Engineer: The target is a DUF6455 domain-containing protein from Rhodobacterales. Its mostly helical site mixes small hydrophobic side chains with charged and polar ones, so a nanobody has to cover nonpolar surface without stranding polar groups. These are the sequences, each numbered sequentially along its chain.

Target: MSGALNRMMSDFRRRQRVRHAMFDHLGIDITDEQAPAHFDELRDTLVACNRCNCTDTCARWIAQGHPGTPHFCRARTAFQKLELASAARPRLREAAE

Starting nanobody: EVQLVESGGGLVQAGDSLRLSCTASGRTSGIRASAWFRQAPGKEREFVSVIIWMIDTTDYADSVRGRFSISADSAKNTVYLQMNSLKPEDTAVYYCAVPGKRNLGRVRSPSNYDHWGQGTQVTVSS

Co-folded model of the target and the binder:
């Protein structure tokens, strides 16, 4: 029992580490203050990555430096929306207008 | 601020091995990836290898794949490049680099990196 639980927790932690690496890869930077506005997208990435069977392929894709998300990514739309939201930050030039 | 110091370069014969080290100091807690680049005289700086610390995942330029190996010791804030089966075309100044904040998108591009070491010379004679 403890061995199976340890493997389950290790798999979960690895999947979440790869999810966070994808955030870094895409330049996603959503602050705690912004998070409520993007909760659906954040949740969608969490759920999809936790169920992903392509975690190691995704990790390699990130290390290879390919732009965007892999085509097999079930959270592709959510990552794209978060990426666009983060590209608007900081909005100093727009705010000054 | 982060400071990077490379060491381990030198003059060797073709077929020899060298191990480069890059030790980070300063504000190191935010380092997410470490990379090696190299620059031969008259050439642009080119990608050699990367490790993404959080996911312990590595990649290599095709010209060094199978001969070079990147590794890390997070306790020492140090990344290594083991270079085996060295060739004269590996002669270059080798730089370690880390990206700035959350900007890993193009880990093979030098423009992705904000912090660089001073470099260590590797010379491989035939």
């Amino acid at each position: 029992m403890s061995g199976a639980l340890n493997r389950m927790m290790s798999d979960f932690r690895r999947r979440q580490r790869v999810r966070h690496a994808m955030f870094d890869h895409l330049g996603i930077d959503i602050t705690d203050e912004q998070a409520p506005a993007h909760f659906d997208e954040l949740r969608d990435t969490l759920v999809a990555c936790n169920r992903c069977n392509c975690t190691d392929t995704c990790a390699r894709w990130i290390a290879q430096g390919h732009p965007g998300t892999p085509h097999f990514c079930r959270a592709r739309t959510a990552f794209q929306k978060l990426e666009l939201a983060s590209a608007a930050r900081p909005r100093l030039r727009e705010a000054a207008e | 601020e982060v400071q990077l110091v490379e060491s381990g370069g030198g003059l060797v014969q073709a077929g020899d091995s060298l191990r480069l080290s890059c030790t980070a100091s300063g504000r190191t807690s935010g380092i997410r990836a470490s990379a090696w680049f190299r620059q031969a005289p008259g050439k642009e700086r080119e990608f050699v290898s990367v490790i993404i610390w959080m996911i312990d995942t590595t990649d290599y330029a095709d010209s060094v794949r199978g001969r070079f190996s990147i590794s890390a010791d997070s306790a020492k804030n140090t990344v290594y490049l083991q270079m085996n089966s060295l060739k004269p075309e590996d002669t270059a100044v080798y730089y370690c680099a880390v990206p700035g904040k959350r900007n890993l998108g193009r880990v093979r591009s030098p423009s992705n990196y904000d912090h660089w070491g001073q470099g260590t010379q590797v010379t491989v004679s035939s």

Analyst: Every structure and outcome here comes from computation, not from an assay. In the starting model, the binder's CDR2 lies against target residues from Arg14 to Ala21 and from Ala59 to Gln64. CDR1 reaches target Asp24, and CDR3 spans from there to Gln64. Each candidate is compared with the working design, the best so far.

Engineer: Is Thr57 to Ser, in the binder's CDR2, harmful or helpful?

Analyst: Very harmful, the prediction says. Thr57 rests against target Ala59, whereas the serine version cannot be placed reliably on the target. Serine keeps the hydroxyl but lacks the methyl, which suggests that a little nonpolar bulk matters here.

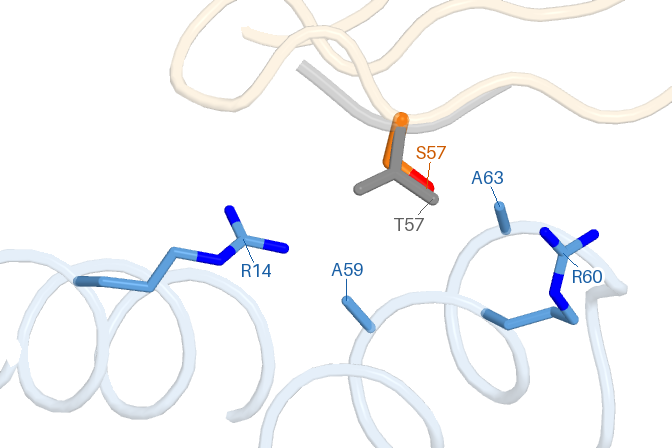
Thr57 to Ser is overlaid on the earlier pose near target Ala59 and Ala63, with the old side chain gray, the new one orange and target residues blue. Throughout, dashed lines are the polar contacts of just the one model drawn; the text follows the consensus of the predictions, so the two can differ.

Engineer: After Asp59 to Glu, also in CDR2, how well does this binder bind?

Analyst: Probably far less well. Both acids lie against target Ala63 and Gln64. Binder Arg32 loses its packing against target Asp24, but the contacts do not really explain why one extra methylene costs so much.

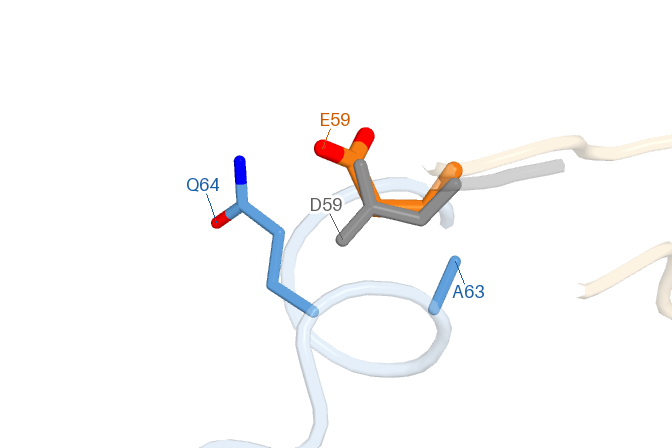
Asp59 to Glu is shown with target Ala63 and Gln64.

Engineer: If Gly105 to Asp and Val107 to Thr were made together in CDR3, would binding suffer?

Analyst: Yes, predicted binding would suffer badly. Gly105 has a backbone hydrogen bond with target His25, and Val107 touches target Ala63. The candidate has no dependable pose. An acid near target Asp24 could be unfavorable, as could a hydroxyl at a nonpolar contact, but the effects cannot be separated.

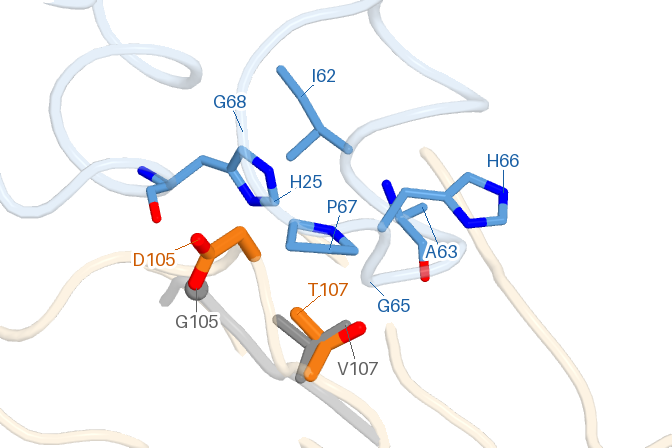
Gly105 to Asp and Val107 to Thr are overlaid on the earlier pose near target His25, Ala63 and Pro67.

Engineer: Would Arg32 to Lys, in CDR1, be a gain or a loss for binding?

Analyst: A predicted gain. Lysine keeps both the packing and the salt bridge with target Asp24. Binder Leu104 gains contact with target Ala21 and a backbone hydrogen bond to His25, while binder Met54 stops packing against target Arg17. Perhaps the smaller charged group lets the neighboring loops settle better. Lys32 enters the working design.

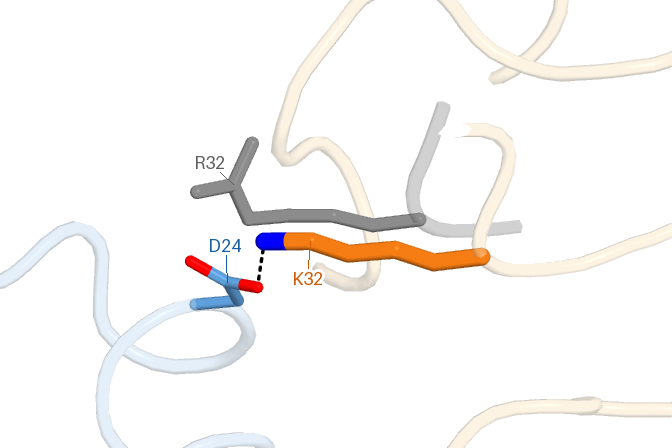
Arg32 to Lys is shown with target Asp24.

Engineer: Does Gly105 to Pro hurt or help?

Analyst: It appears to hurt. In the working design, Gly105 now only grazes target Asp24, His25 and Gly65. Proline makes a backbone hydrogen bond to His25, but its ring restricts the backbone, which may cost more than that bond returns.

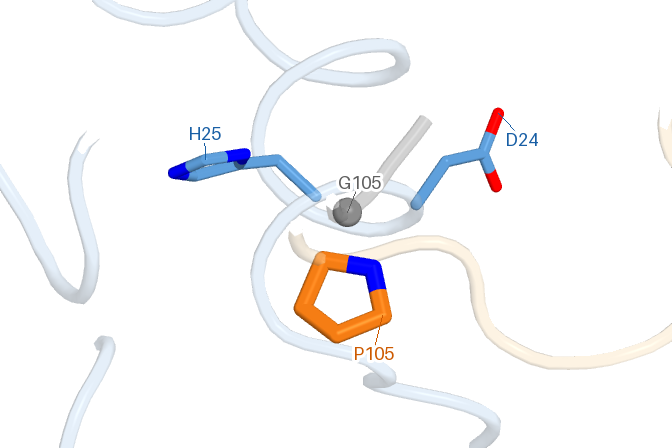
Gly105 to Pro is shown with target Asp24 and His25.

Engineer: How well does it bind after Ile55 to Leu and Thr58 to Ile, both in CDR2?

Analyst: Probably much less well. Ile55 nestles among target Arg17, Val18, Ala21 and Ala59, with a backbone hydrogen bond to Arg14. Leucine keeps most of that but trades Arg17 for Ile62. Thr58 only brushes target Ala63, and Ile58 finds no lasting contact. Binder Thr57 loses target Ala59, although binder Arg106 gains target Pro67. The loop may have shifted, and either edit could be responsible.

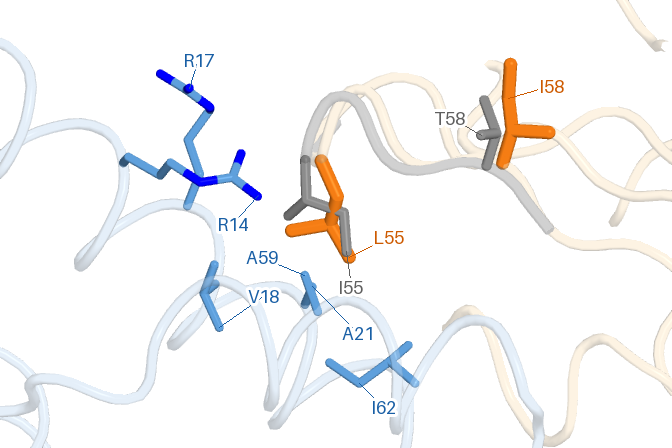
Ile55 to Leu and Thr58 to Ile are shown with target Arg17, Val18, Ala21, Ala59 and Ile62.

Engineer: Would binding suffer with Met54 to Leu in CDR2 plus Gly105 to Asp?

Analyst: Yes, severely, according to the model. Met54 lies against target His20 and Ala21 and has a backbone hydrogen bond to Arg17, while Gly105 makes only glancing contact. The edited binder finds no convincing position. Asp105 has now appeared twice with that result, which is suspicious, but it has never been the only edit.

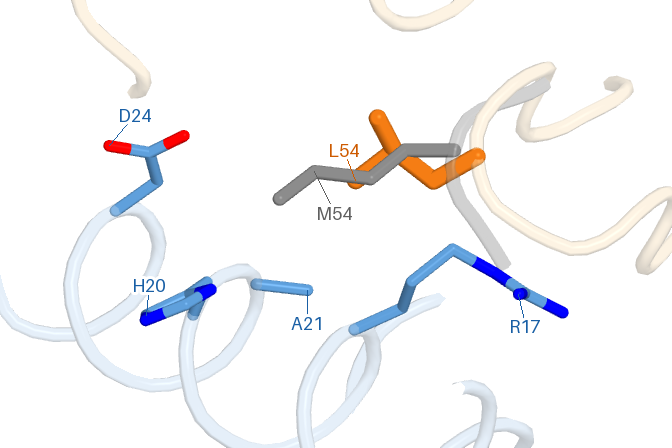
Met54 to Leu is overlaid on the earlier pose near target Arg17, His20 and Ala21.

Engineer: Would Ile55 to Glu, with Arg102 to His in CDR3, be a gain or a loss?

Analyst: A large predicted loss. Ile55 occupies the nonpolar patch around target Val18 and Ala21, while Arg102 leans on target Asp24 and forms a salt bridge with Asp29. The new pose is too uncertain to interpret. Burying a carboxylate is usually costly, and a mostly neutral histidine is a weak partner for acids, so both edits may contribute.

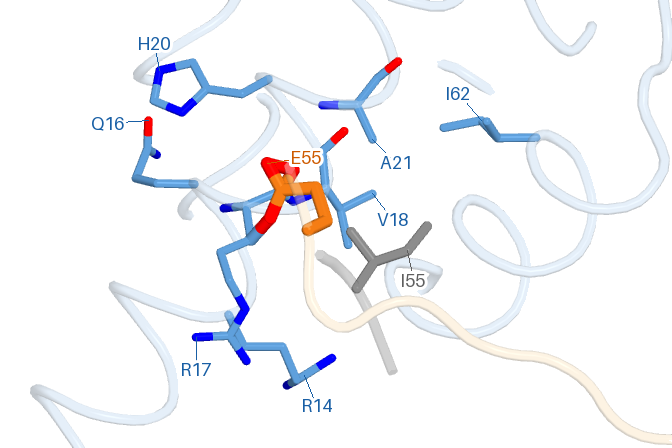
Ile55 to Glu is shown with target Arg14, Arg17, Val18 and Ala21.

Engineer: Is Ile52 to Arg in CDR2, together with Arg102 to Phe, harmful or helpful?

Analyst: Strongly harmful, apparently. Ile52 sits against target Ile62 and Ala63, and Arg102 faces the acids Asp24 and Asp29. No trustworthy complex emerges. The pair puts a charge against nonpolar surface and a hydrophobic ring beside acids, and either mismatch might be enough.

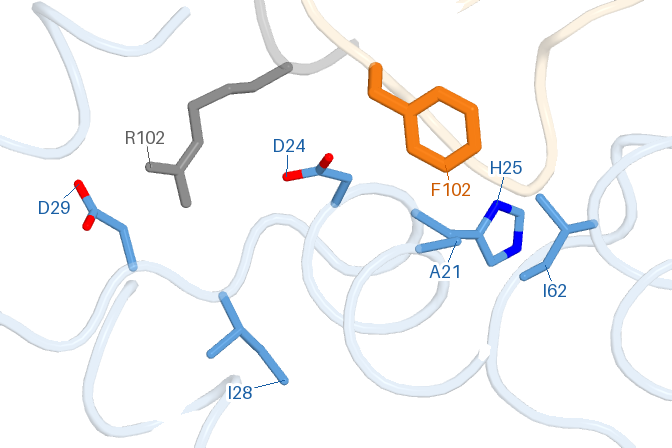
Arg102 to Phe is overlaid on the earlier pose near target Asp24, His25 and Asp29.

Engineer: After Ile52 to Met, how well does it bind?

Analyst: Probably about as well as before. Methionine covers the same target Ile62 and Ala63, so a flexible hydrophobic chain seems an adequate substitute. CDR3 trades some contacts: Arg102 loses target Asp29 and approaches the like-charged Arg91, Leu104 loses Ala21 and its bond to His25, Gly105 bonds to the Asp24 backbone, and Arg106 reaches Pro67. The working design keeps Ile52.

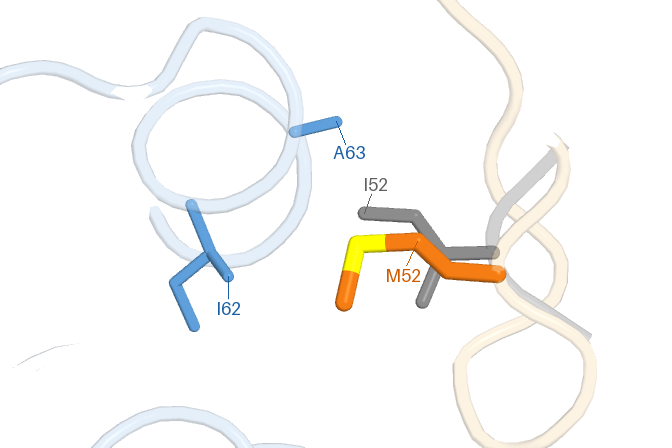
Ile52 to Met is shown with target Ile62 and Ala63.

Engineer: If Arg108 to Met were made in CDR3, would binding suffer?

Analyst: Yes, it is predicted to fall sharply. Both side chains lie against target Gln64. Binder Leu104 exchanges its Ala21 contact and His25 bond for a backbone bond with target Asp24, and binder Met54 regains target Arg17. A polar group may be preferable beside Gln64, though the contacts leave the size of the drop unexplained.

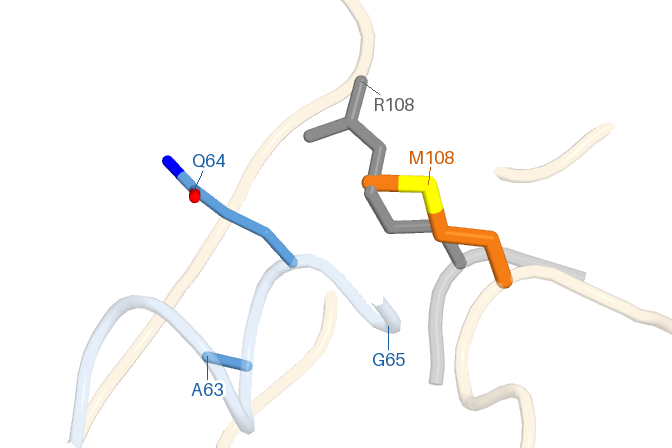
Arg108 to Met is shown with target Ala63, Gln64 and Gly65.

Engineer: Would Met54 to Phe with Ile55 to Tyr be a gain or a loss?

Analyst: A heavy loss in the prediction. The original pair covers the target helix around Arg17 and Ala21, and the aromatic version has no well-defined pose. Two rigid rings may be too bulky there, but this candidate cannot divide the blame.

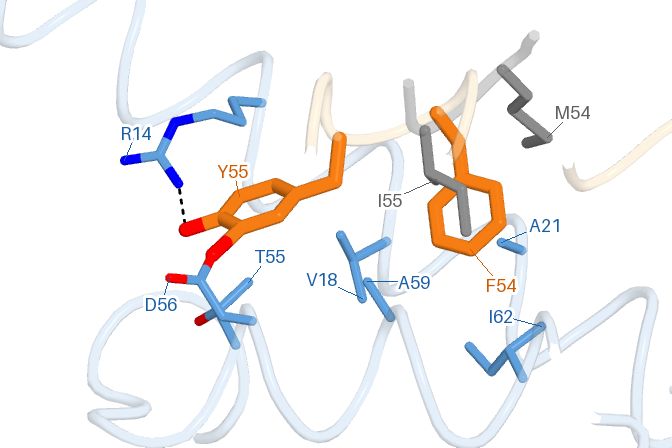
Met54 to Phe and Ile55 to Tyr are shown with target Arg14, Val18, Ala21 and Ile62.

Engineer: Are Gly105 to Gln and Arg108 to His, made together, harmful or helpful?

Analyst: Helpful, apparently. Where glycine hardly met the target, Gln105 lies against His25, Leu26 and Pro67 and hydrogen bonds to the Gly68 backbone. His108 keeps arginine's contact with target Gln64 and adds a hydrogen bond to the Ala63 backbone. Binder Met54, Ile55 and Asn103 gain target Arg17, Ile62 and Leu26, respectively. Binder Arg102 loses its Asp29 salt bridge, and Leu104 loses Ala21 and a bond to His25.

Both new side chains seem suited to exposed target backbone, though neither can be credited alone. They join Lys32 in the working design.

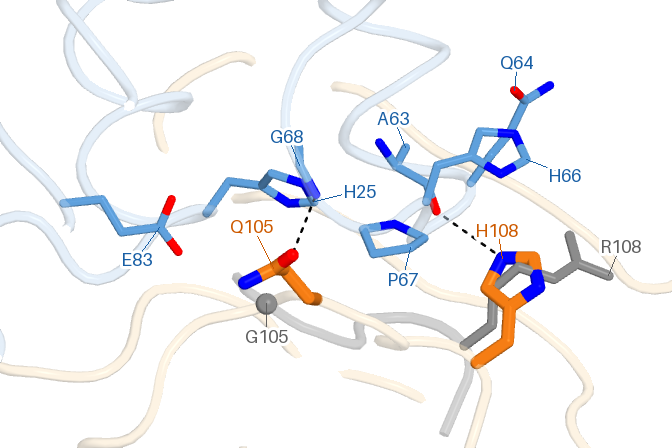
Gly105 to Gln and Arg108 to His are shown with target His25, Ala63, Gln64, Pro67 and Gly68.

Engineer: How well does it bind after Met54 to Leu alone?

Analyst: Probably less well. Met54 now spans target Arg17, His20 and Ala21, whereas leucine holds only Arg17, through packing and a backbone hydrogen bond. Binder Ile55 loses target Ile62 and binder Asn103 loses target Leu26, and new CDR3 contacts with Gly27 and Ala63 do not appear to compensate. Methionine's unbranched chain may follow this helix better.

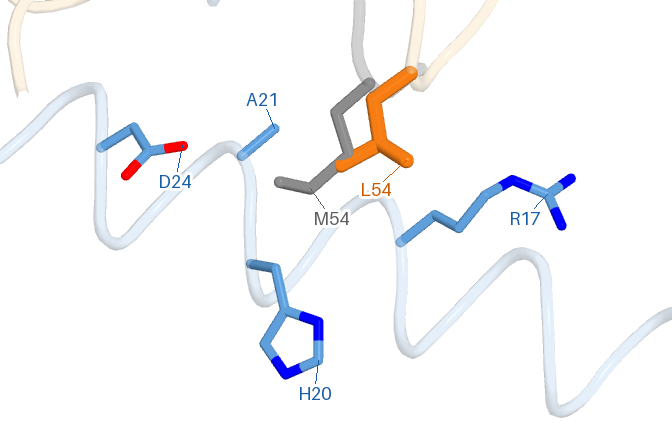
Met54 to Leu is shown with target Arg17, His20 and Ala21.

Engineer: If Leu104 to Tyr were made in CDR3, would binding suffer?

Analyst: Yes, the model expects it to. Both residues lie against target Asp24 and His25, but tyrosine lacks leucine's backbone-to-backbone hydrogen bond with His25. Binder Asn103 also loses target Leu26, and binder Arg106 loses its backbone bond with target Gly65. The larger ring may nudge the loop out of position.

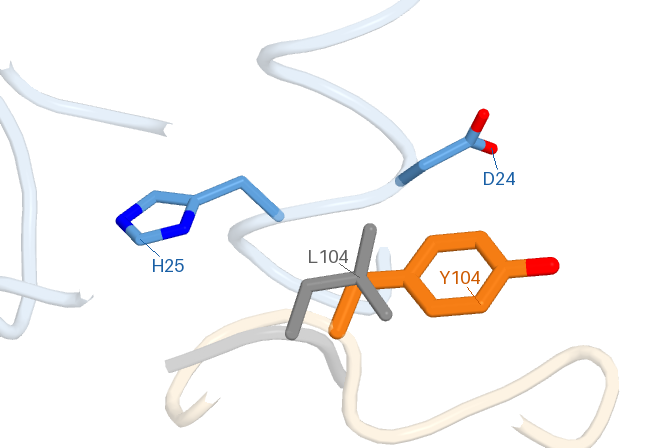
Leu104 to Tyr is shown with target Asp24 and His25.

Engineer: Would Ile55 to Tyr by itself be a gain or a loss?

Analyst: A large computed loss. Ile55 now touches target Arg17, Val18, Ala21, Ala59 and Ile62, and keeps its backbone bond to Arg14. With tyrosine, the model cannot settle on a pose. So this edit is damaging even without Phe54, plausibly because the space between the helices suits a compact aliphatic group.

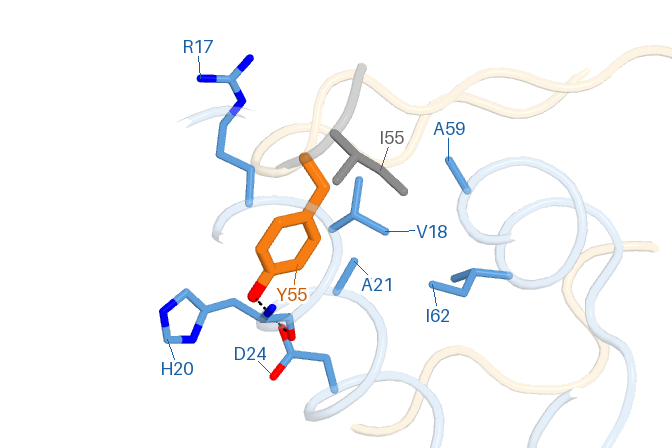
Ile55 to Tyr is shown with target Arg17, Val18, Ala21, Ala59 and Ile62.

Engineer: Is Ile52 to Val harmful or helpful?

Analyst: Harmful, by the prediction. The shorter valine keeps target Ala63 but no longer reaches Ile62. In CDR3, Val107 gains Ala63, but Leu104, Gln105 and Arg106 lose their hydrogen bonds to the target backbone. Since methionine reaches Ile62 and is tolerated, length seems more important here than branching.

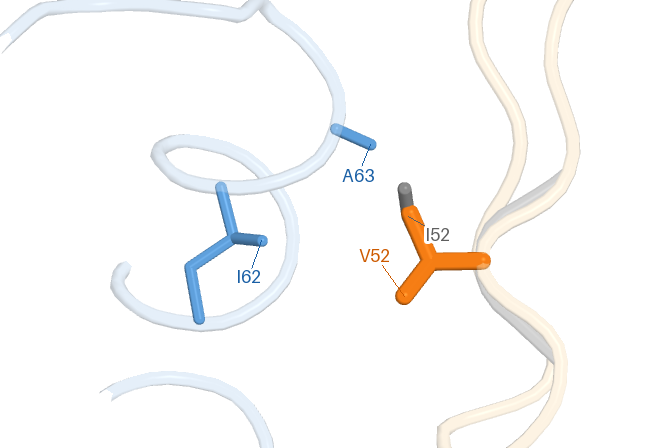
Ile52 to Val is shown with target Ile62 and Ala63.

Engineer: After Leu104 to Tyr and Gln105 to Pro together, how well does it bind?

Analyst: Probably less well than before. Tyr104 leaves target Asp24 and His25 and only skims Glu97. Pro105 touches target His25 and Leu26 and has a backbone bond to His25, but lacks glutamine's reach to Pro67 and Gly68. Binder Asn103 and Arg106 lose their partners, while Thr57 gains target Arg60 and Val107 gains Ala63. Tyr104 is already unfavorable alone, so proline's share is unclear.

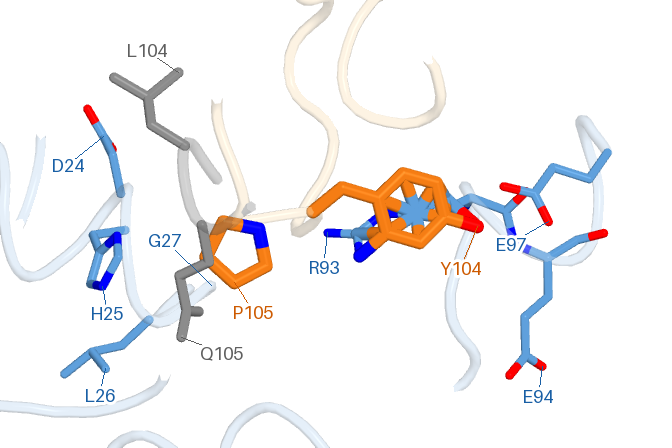
Leu104 to Tyr and Gln105 to Pro are shown near target Asp24, His25, Leu26 and Glu97, with the old binder overlaid on the new pose.

Engineer: If Thr57 to Ile were made, would binding suffer?

Analyst: Yes, predicted binding would weaken. Isoleucine keeps threonine's contacts with target Ala59 and Ala63 and adds Arg60, but binder Ile55 loses target Ile62. The added bulk may displace that neighbor. With serine also unfavorable, threonine looks like the closest fit of the three.

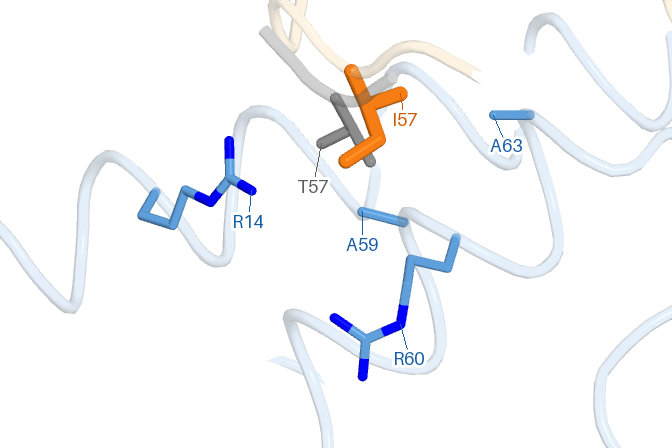
Thr57 to Ile is shown with target Ala59, Arg60 and Ala63.

Engineer: Which design comes out best overall?

Analyst: The one carrying Arg32 to Lys, Gly105 to Gln and Arg108 to His. It is predicted to bind far better than the starting nanobody, and its interface is modelled with confidence.

Final nanobody: EVQLVESGGGLVQAGDSLRLSCTASGRTSGIKASAWFRQAPGKEREFVSVIIWMIDTTDYADSVRGRFSISADSAKNTVYLQMNSLKPEDTAVYYCAVPGKRNLQRVHSPSNYDHWGQGTQVTVSS

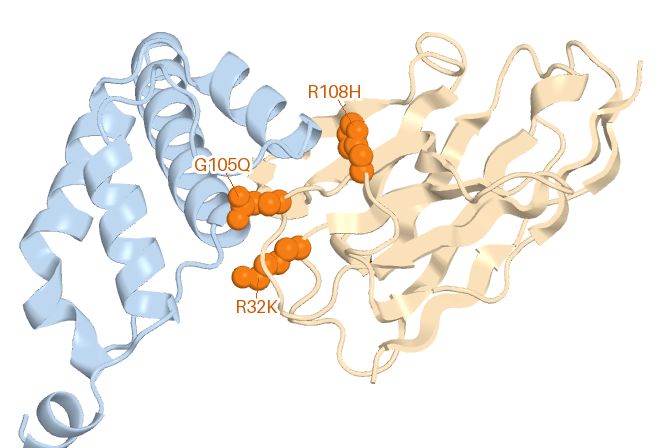
The final complex is shown with the target pale blue, the binder pale orange and the side chains that differ from the start as orange spheres.

Engineer: So what does this target want from a binder?

Analyst: The predictions favor a closely fitted, largely nonpolar CDR2. Binder Ile55 fills the space around target Val18, Ala21, Ala59 and Ile62, and flexible Met54 runs along Arg17 and His20. Position 52 needs a hydrophobic chain long enough to reach target Ile62, either isoleucine or methionine. Binder Thr57 and Asp59 are favored at their present sizes.

Around that core, the predictions favor polar contacts. Binder Lys32 pairs with target Asp24. In CDR3, Asn103 touches target Leu26, while Leu104 and Arg106 make backbone bonds with target His25 and Gly65. Gln105 and His108, supported only as a pair, bond to the target backbone at Gly68 and Ala63.

The predictions argue against tyrosine at binder positions 55 and 104, valine at 52, leucine at 54, serine or isoleucine at 57, glutamate at 59, proline at 105 and methionine at 108. New charges at 52, 55 or 105 also look risky, though they appear only alongside other edits.